Q: A phenylalanine sits in the loop just before the double-glycine tail of our target, the molybdopterin synthase sulfur carrier subunit.

The target sequence: MLDVKYFGAVAEKTKVDGETLAISNLSLQELVDELEQKYDLSSLSYSIAVNQKMVQDTNSYMLMSNDVVALLPPFAGG

The starting nanobody: QVQLQESGGGLVQPGGSLRLSCAASGTLVGLNAMGWYRQAPGKERELVASITKEGYTVYAESVEGRFTISRDNVKNTLYLQMNSLKPEDTAMYYCRDGDRNSWGQGTQVTVSS

Here is the predicted structure of the unmutated complex.
Amino acid sequence: MLDVKYFGAVAEKTKVDGETLAISNLSLQELVDELEQKYDLSSLSYSIAVNQKMVQDTNSYMLMSNDVVALLPPFAGG
Amino acid sequence: QVQLQESGGGLVQPGGSLRLSCAASGTLVGLNAMGWYRQAPGKERELVASITKEGYTVYAESVEGRFTISRDNVKNTLYLQMNSLKPEDTAMYYCRDGDRNSWGQGTQVTVSS
Repeated sequence: MLDVKYFGAVAEKTKVDGETLAISNLSLQELVDELEQKYDLSSLSYSIAVNQKMVQDTNSYMLMSNDVVALLPPFAGG
Repeated sequence: QVQLQESGGGLVQPGGSLRLSCAASGTLVGLNAMGWYRQAPGKERELVASITKEGYTVYAESVEGRFTISRDNVKNTLYLQMNSLKPEDTAMYYCRDGDRNSWGQGTQVTVSS
């Protein structure tokens, strides 16, 4: 089972703070694509963390059981 | 416009601890995210830790298990507890408000034997 948490403007669009998904063999990018389609998030700017670590390359991260994915307010670099 | 003031830096030996503070001139309530960045000489600023208003934390891999971020919305203060400090943690540390693109003045942390 995968845990997904929504914060800030993302949570305003999803209308929920999070959800649990049954998944296997998904990359992080595939999950993001599904969530963007489900909740119409493609116009938002947000950051993604897995297990409390920012992930920049979502295509190379394969989701594992008990991963926690957070869609976070954007945090601009300096 | 929020003004940010960092404090708590200093010179410490490897293995030591420091606690950084960031006082905001306005309220922290309503800020979606705050965080700490650091910049070593000749390098770009990098994210060290962040915390959302709901309390969700994110850490750079290089500091995980050693640093702890927290925020106190009553005192309008952001904290970074730094334990087990290493020479590679030497940098200027900056407090940042993720919603308002505000930077603090920085506080120097130097870890050397």

How do they meet?

A: Every structure and outcome here is a computed prediction, not an assay result. With each chain numbered sequentially, that phenylalanine is Phe75, and binder Ala33, Tyr37 and Ser50 lie against it. The binder's CDR2 covers target strand residues around Phe7 and the loop from Gln52 to Met54. Mutations are always in the binder, and each variant is compared with its parent, the best design so far.

Q: In CDR2, Thr52 grazes target Phe7, Leu72 and Pro73, while Glu54 rests on Phe7. What's the likely effect of p.Thr52Gly with p.Glu54Thr?

A: Likely a large loss in binding. No reliable pose emerges. Shortening both side chains may uncover Phe7, and glycine may loosen the loop. The starting design remains the parent.

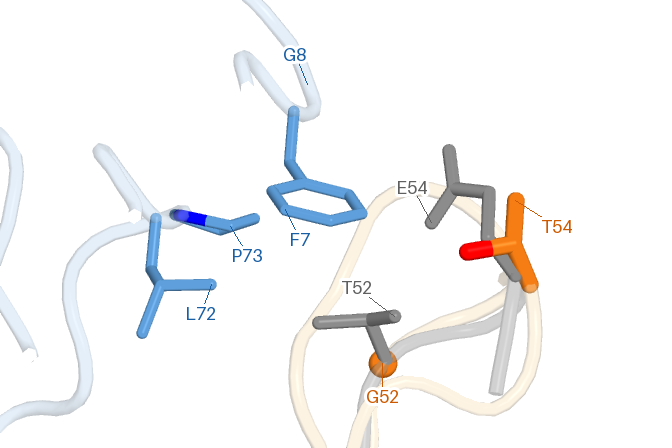
Mutations p.Thr52Gly and p.Glu54Thr are overlaid on the parent's pose, with old side chains gray, new ones orange, and target Phe7, Gly8, Leu72 and Pro73 blue. Throughout, dashed lines are the polar contacts of just the one model drawn; the description keeps to bonds found in a majority of the models.

Q: Would p.Gly30Ser, p.Thr52Val and p.Gly98Tyr make the binder better? Gly30 in CDR1 has no lasting contact, Thr52 has those light touches, and Gly98 in CDR3 brushes target Pro74 and Phe75.

A: Probably, yes, and this becomes the parent. Val52 meets target Phe7, Pro73 and Phe75, Tyr98 leans on Phe75, and Ser30 stays unengaged. Binder Tyr37 and Arg96 also find new backbone hydrogen bonds along the target's tail. More buried nonpolar surface could explain the gain, though no mutation is tested alone.

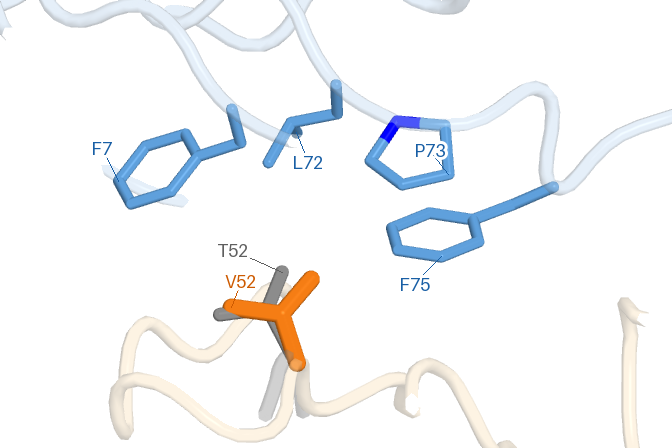
Mutation p.Thr52Val is shown beside target Phe7, Leu72, Pro73 and Phe75.

Q: In CDR2, Tyr56 lies across target Lys5, Phe7, Gln52, Ala70 and Leu72. Both it and the backbone of binder Tyr59 hydrogen-bond to the Gln52 backbone. Is the p.Tyr56Asn, p.Tyr59Lys variant tighter or looser than the parent?

A: Much looser, by prediction, with no trustworthy placement. Asparagine is probably too small and polar to replace a ring spanning that patch.

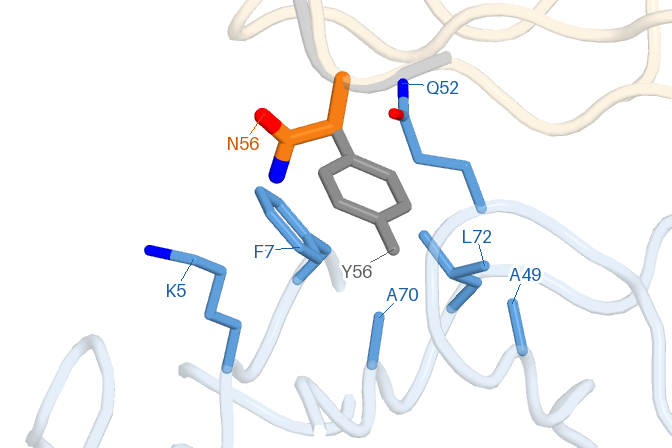
Mutation p.Tyr56Asn is overlaid on the parent's pose near target Lys5, Phe7, Gln52 and Leu72.

Q: Glu54 touches target Phe7, and Tyr98 touches target Phe75. Verdict on p.Glu54Asp with p.Tyr98Gln?

A: Strongly detrimental in the model. Asp54 still reaches Phe7, but Gln98 trades Phe75 packing for a hydrogen bond to the target's Pro74 backbone. Binder Val52 also leaves Phe75, and Arg96 loses its bond to target Gly77. New packing by binder Tyr37 and Leu47 apparently cannot compensate.

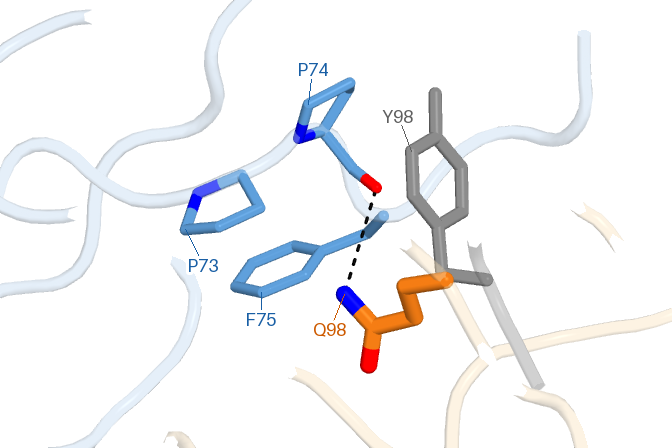
Mutation p.Tyr98Gln is shown with target Pro73, Pro74 and Phe75.

Q: In CDR2, Thr57 hydrogen-bonds to target Gln52, and Val58 sits against target Ala49, Lys53, Met54 and Phe75. In CDR3, Arg96 bonds to the target backbone at Phe75 and Gly77. Do p.Thr57Asn, p.Val58Pro and p.Arg96Asn improve recognition?

A: No, predicted recognition worsens sharply, and the binder shifts. Asn57 keeps only the backbone bond to Gln52, Pro58 contacts target Ala49, Gln52, Met54 and Leu72, and Asn96 has no stable partner. Asparagine probably lacks arginine's reach, and proline may distort CDR2.

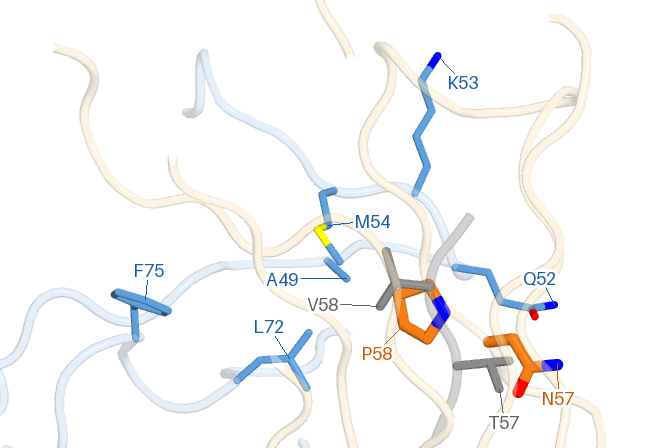
Mutations p.Val58Pro and p.Thr57Asn are shown near target Ala49, Gln52, Met54 and Leu72.

Q: Tyr56 covers the target's Phe7 patch, and Tyr59 pairs backbones with target Gln52. How do p.Tyr56Asp and p.Tyr59Leu affect the thermodynamic favourability of binding?

A: It is predicted to fall steeply, leaving no convincing complex. Leucine can in principle make the same backbone bond, so suspicion falls on aspartate, whose charge is costly to bury on a largely nonpolar surface.

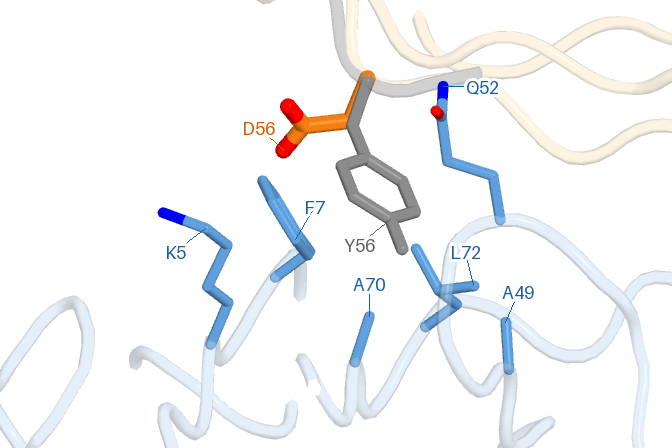
Mutation p.Tyr56Asp is superimposed on the parent's pose beside target Lys5, Phe7, Ala70 and Leu72.

Q: Val58 nestles by target Met54 and Phe75, next to that Tyr59 backbone pairing. What's the likely effect of p.Val58Gly with p.Tyr59Asn?

A: Likely a large loss, and the binder cannot be placed with confidence. Glycine removes the nonpolar side chain and may make the neighbouring backbone too flexible to pair well.

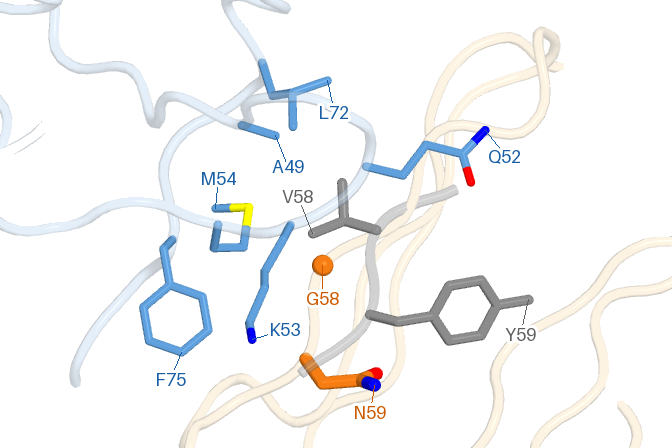
Mutations p.Val58Gly and p.Tyr59Asn are shown with target Gln52, Lys53, Met54 and Phe75.

Q: Would p.Tyr56Ile with p.Val58Thr make the binder better? They replace the ring on target Phe7 and the valine against target Met54.

A: Probably not; it looks far worse, with no dependable pose. Isoleucine lacks tyrosine's flat face and hydroxyl, while threonine puts a hydroxyl where valine has a methyl. Either could spoil the fit.

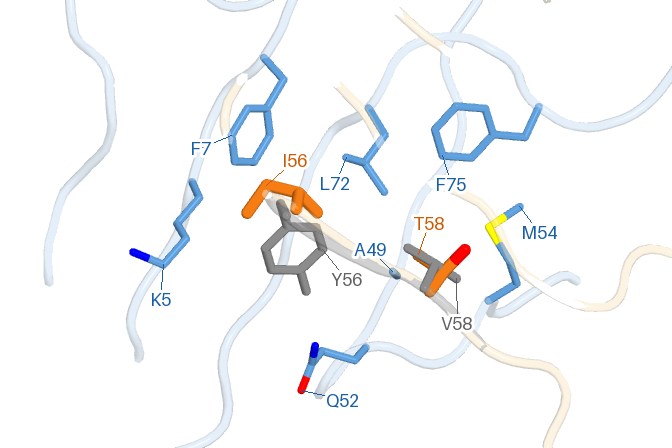
Mutations p.Tyr56Ile and p.Val58Thr are overlaid on the parent's pose near target Phe7, Gln52, Met54 and Leu72.

Q: Val52 contacts target Phe7, Pro73 and Phe75, and Glu54 shares Phe7. Is the p.Val52Leu, p.Glu54Asp variant tighter or looser?

A: Far looser in the prediction. The binder moves, with Leu52 against target Lys5 and Phe7, and Asp54 forming a salt bridge to Lys5. Binder Ser50 loses its Phe75 packing, and Tyr37 its hydrogen bond there. Leucine may be too long for the original fit, although Asp54 also appears in an earlier losing variant.

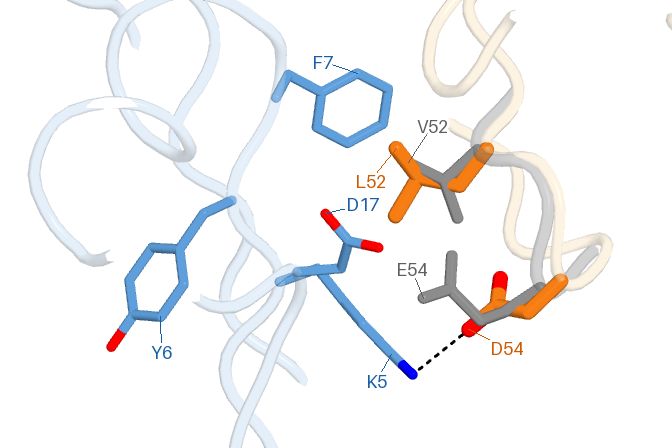
Mutations p.Val52Leu and p.Glu54Asp are shown with the parent laid onto the new pose, near target Lys5, Tyr6, Phe7 and Asp17.

Q: In CDR3, Tyr98 rests on target Phe75, while Arg100 has no persistent contact. Verdict on p.Tyr98Leu with p.Arg100Tyr?

A: Beneficial, as modelled, and both carry forward into a new parent. Leu98 contacts target Pro73, Pro74 and Phe75, while Tyr100 stays unengaged. Binder Leu47 gains packing on target Met54 and Phe75, though Tyr56 loses its hydrogen bond. Leucine plausibly fits the nonpolar proline rings better, but Tyr100 may contribute indirectly.

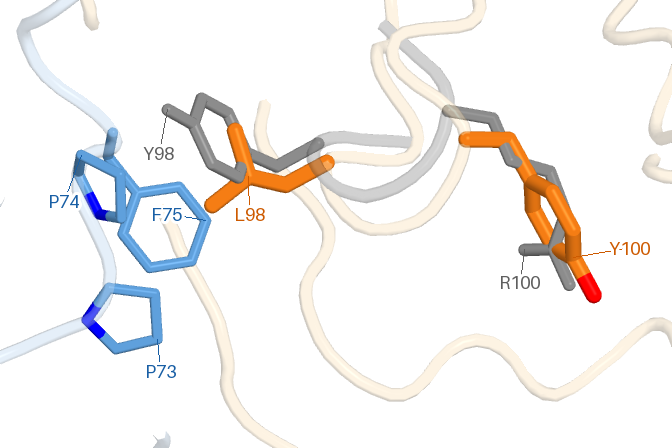
Mutations p.Tyr98Leu and p.Arg100Tyr are shown with target Pro73, Pro74 and Phe75.

Q: Ile51 in CDR2 only skims target Phe75, and Tyr56 still spans the Phe7 patch. Do p.Ile51Val and p.Tyr56Glu improve recognition?

A: No, computed recognition worsens greatly, and no credible pose remains. The valine change is conservative, so the likelier cause is swapping an aromatic ring for a carboxylate, even with target Lys5 nearby.

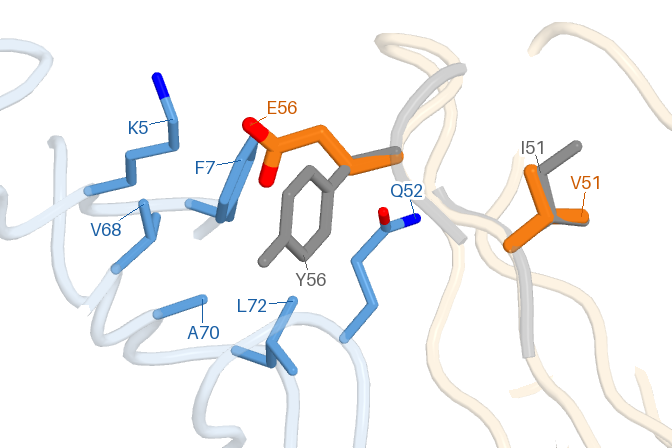
Mutations p.Tyr56Glu and p.Ile51Val are overlaid on the parent's pose beside target Lys5, Phe7, Val68 and Leu72.

Q: Val52 and Tyr56 share target Phe7, and Leu98 runs along target Pro73 to Phe75. How do p.Val52Ile, p.Tyr56Ile and p.Leu98Tyr affect the favourability of binding?

A: It is expected to drop a long way, and the binder's position is uncertain. Tyr98 is tolerated in an earlier parent, which points toward the isoleucines. Hydrophobicity alone seems insufficient at position 56.

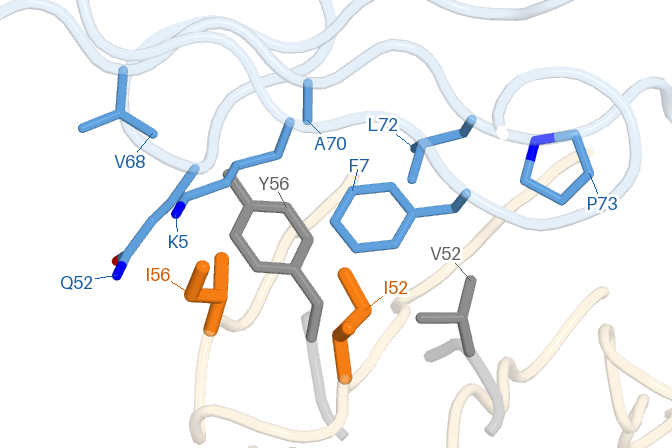
Mutations p.Tyr56Ile and p.Val52Ile are shown near target Lys5, Phe7, Leu72 and Pro73.

Q: Ser50 in CDR2 sits against target Phe75, and Tyr56 against the target's strands. What's the likely effect of p.Ser50Thr with p.Tyr56Thr?

A: Likely a large loss, without a well-defined complex. Threonine probably covers too little of the strands, and an extra methyl at position 50 might crowd Phe75.

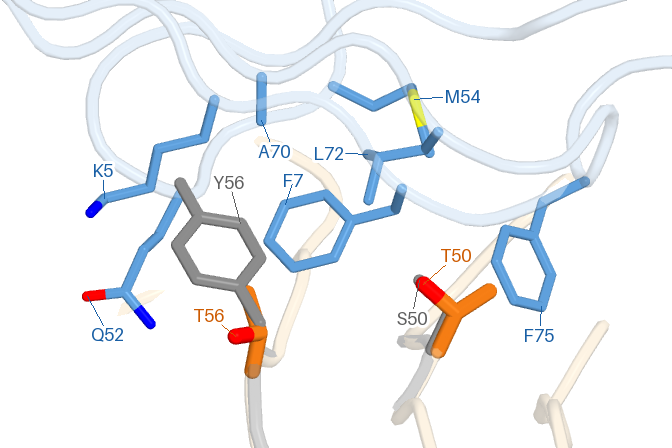
Mutations p.Tyr56Thr and p.Ser50Thr are superimposed on the parent's pose near target Phe7, Met54, Leu72 and Phe75.

Q: Ser50 and Leu98 both touch target Phe75, and Leu98 also meets the preceding prolines. Would p.Ser50Lys with p.Leu98Lys make the binder better?

A: Probably not; it looks much worse. Both lysines contact Phe75, and Lys50 hydrogen-bonds to the target's Pro73 backbone, but position 98 loses the prolines. Binder Tyr37, Leu47 and Val52 also give up interactions with this loop. Long, charged side chains seem poorly suited to its nonpolar surface.

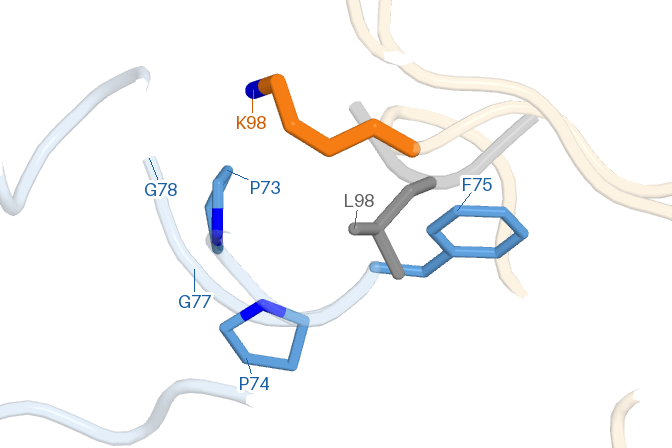
Mutation p.Leu98Lys is shown with target Pro73, Pro74, Phe75, Gly77 and Gly78.

Q: Leu31 in CDR1 makes no sustained contact, while Val52 meets target Phe7, Pro73 and Phe75. Is the p.Leu31Glu, p.Val52Thr variant tighter or looser?

A: Tighter, by prediction, so it becomes the parent. The restored Thr52, similar in shape to valine, keeps Phe7 and Phe75 but no longer packs against Pro73. Glu31 finds no steady partner. The contacts don't explain this gain.

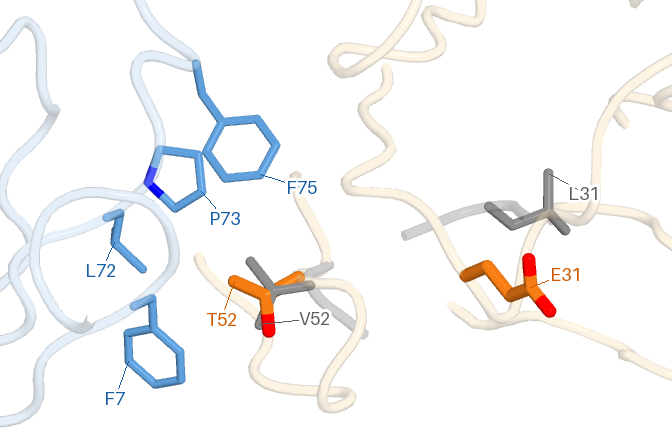
Mutations p.Val52Thr and p.Leu31Glu are shown with target Phe7, Leu72, Pro73 and Phe75.

Q: Glu54 lies on target Phe7, and Leu98 on target Pro73, Pro74 and Phe75. Verdict on p.Glu54Val with p.Leu98Arg?

A: Severely detrimental in the model, with no reliable pose, so the parent stands. Arginine may bring unwelcome charge to the prolines, much like lysine, but Val54 could share the blame.

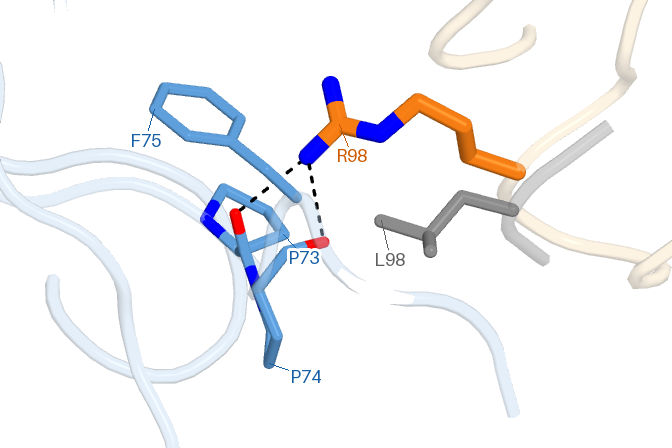
Mutation p.Leu98Arg is shown beside target Pro73, Pro74 and Phe75.

Q: Which design comes out best overall?

A: The parent that emerges from p.Leu31Glu and p.Val52Thr: QVQLQESGGGLVQPGGSLRLSCAASGTLVSENAMGWYRQAPGKERELVASITKEGYTVYAESVEGRFTISRDNVKNTLYLQMNSLKPEDTAMYYCRDLDYNSWGQGTQVTVSS

It is predicted to bind far better than the start, with a confidently modelled interface. Its net mutations are p.Gly30Ser, p.Leu31Glu, p.Gly98Leu and p.Arg100Tyr. Of these residues, only Leu98 steadily contacts the target.

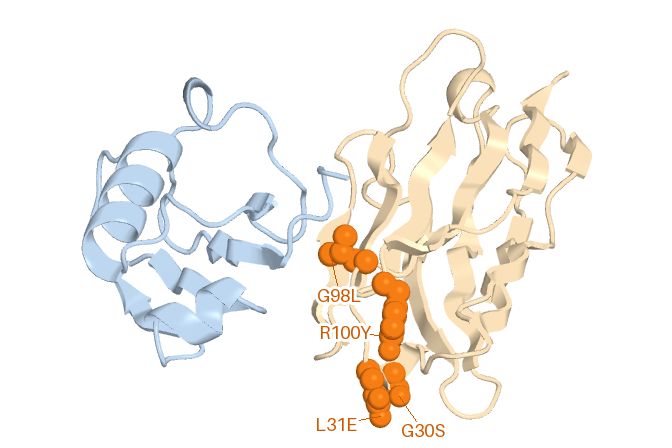
The whole final complex is shown with the target pale blue, the binder pale orange, and side chains that differ from the start as orange spheres.

Q: So what does this target want from a binder?

A: The mutations come in groups, so preferences at single positions are inferences. Most consistently, the predictions favor binder Tyr56, a broad aromatic ring across target Lys5, Phe7, Gln52, Ala70 and Leu72. Every variant with a polar, acidic or aliphatic replacement lacks a reliable pose. Beside it, they favor Thr57, nonpolar Val58 and the Tyr59 backbone holding the target's Gln52 to Met54 loop, with framework Glu64 forming a salt bridge to target Lys53.

Around target Phe75, they favor nonpolar Leu98, small Ser50, and compact threonine or valine at binder position 52. Binder Ala33 and Leu47 add packing, while Tyr37 and Arg96 hydrogen-bond to the tail's backbone. Glu54 is best left on target Phe7.

The predictions disfavor positive charge at binder positions 50 and 98, glycine or proline within the CDR2 contact surface, and gaining a hydrogen bond or salt bridge at the expense of packing on target Pro73 to Phe75.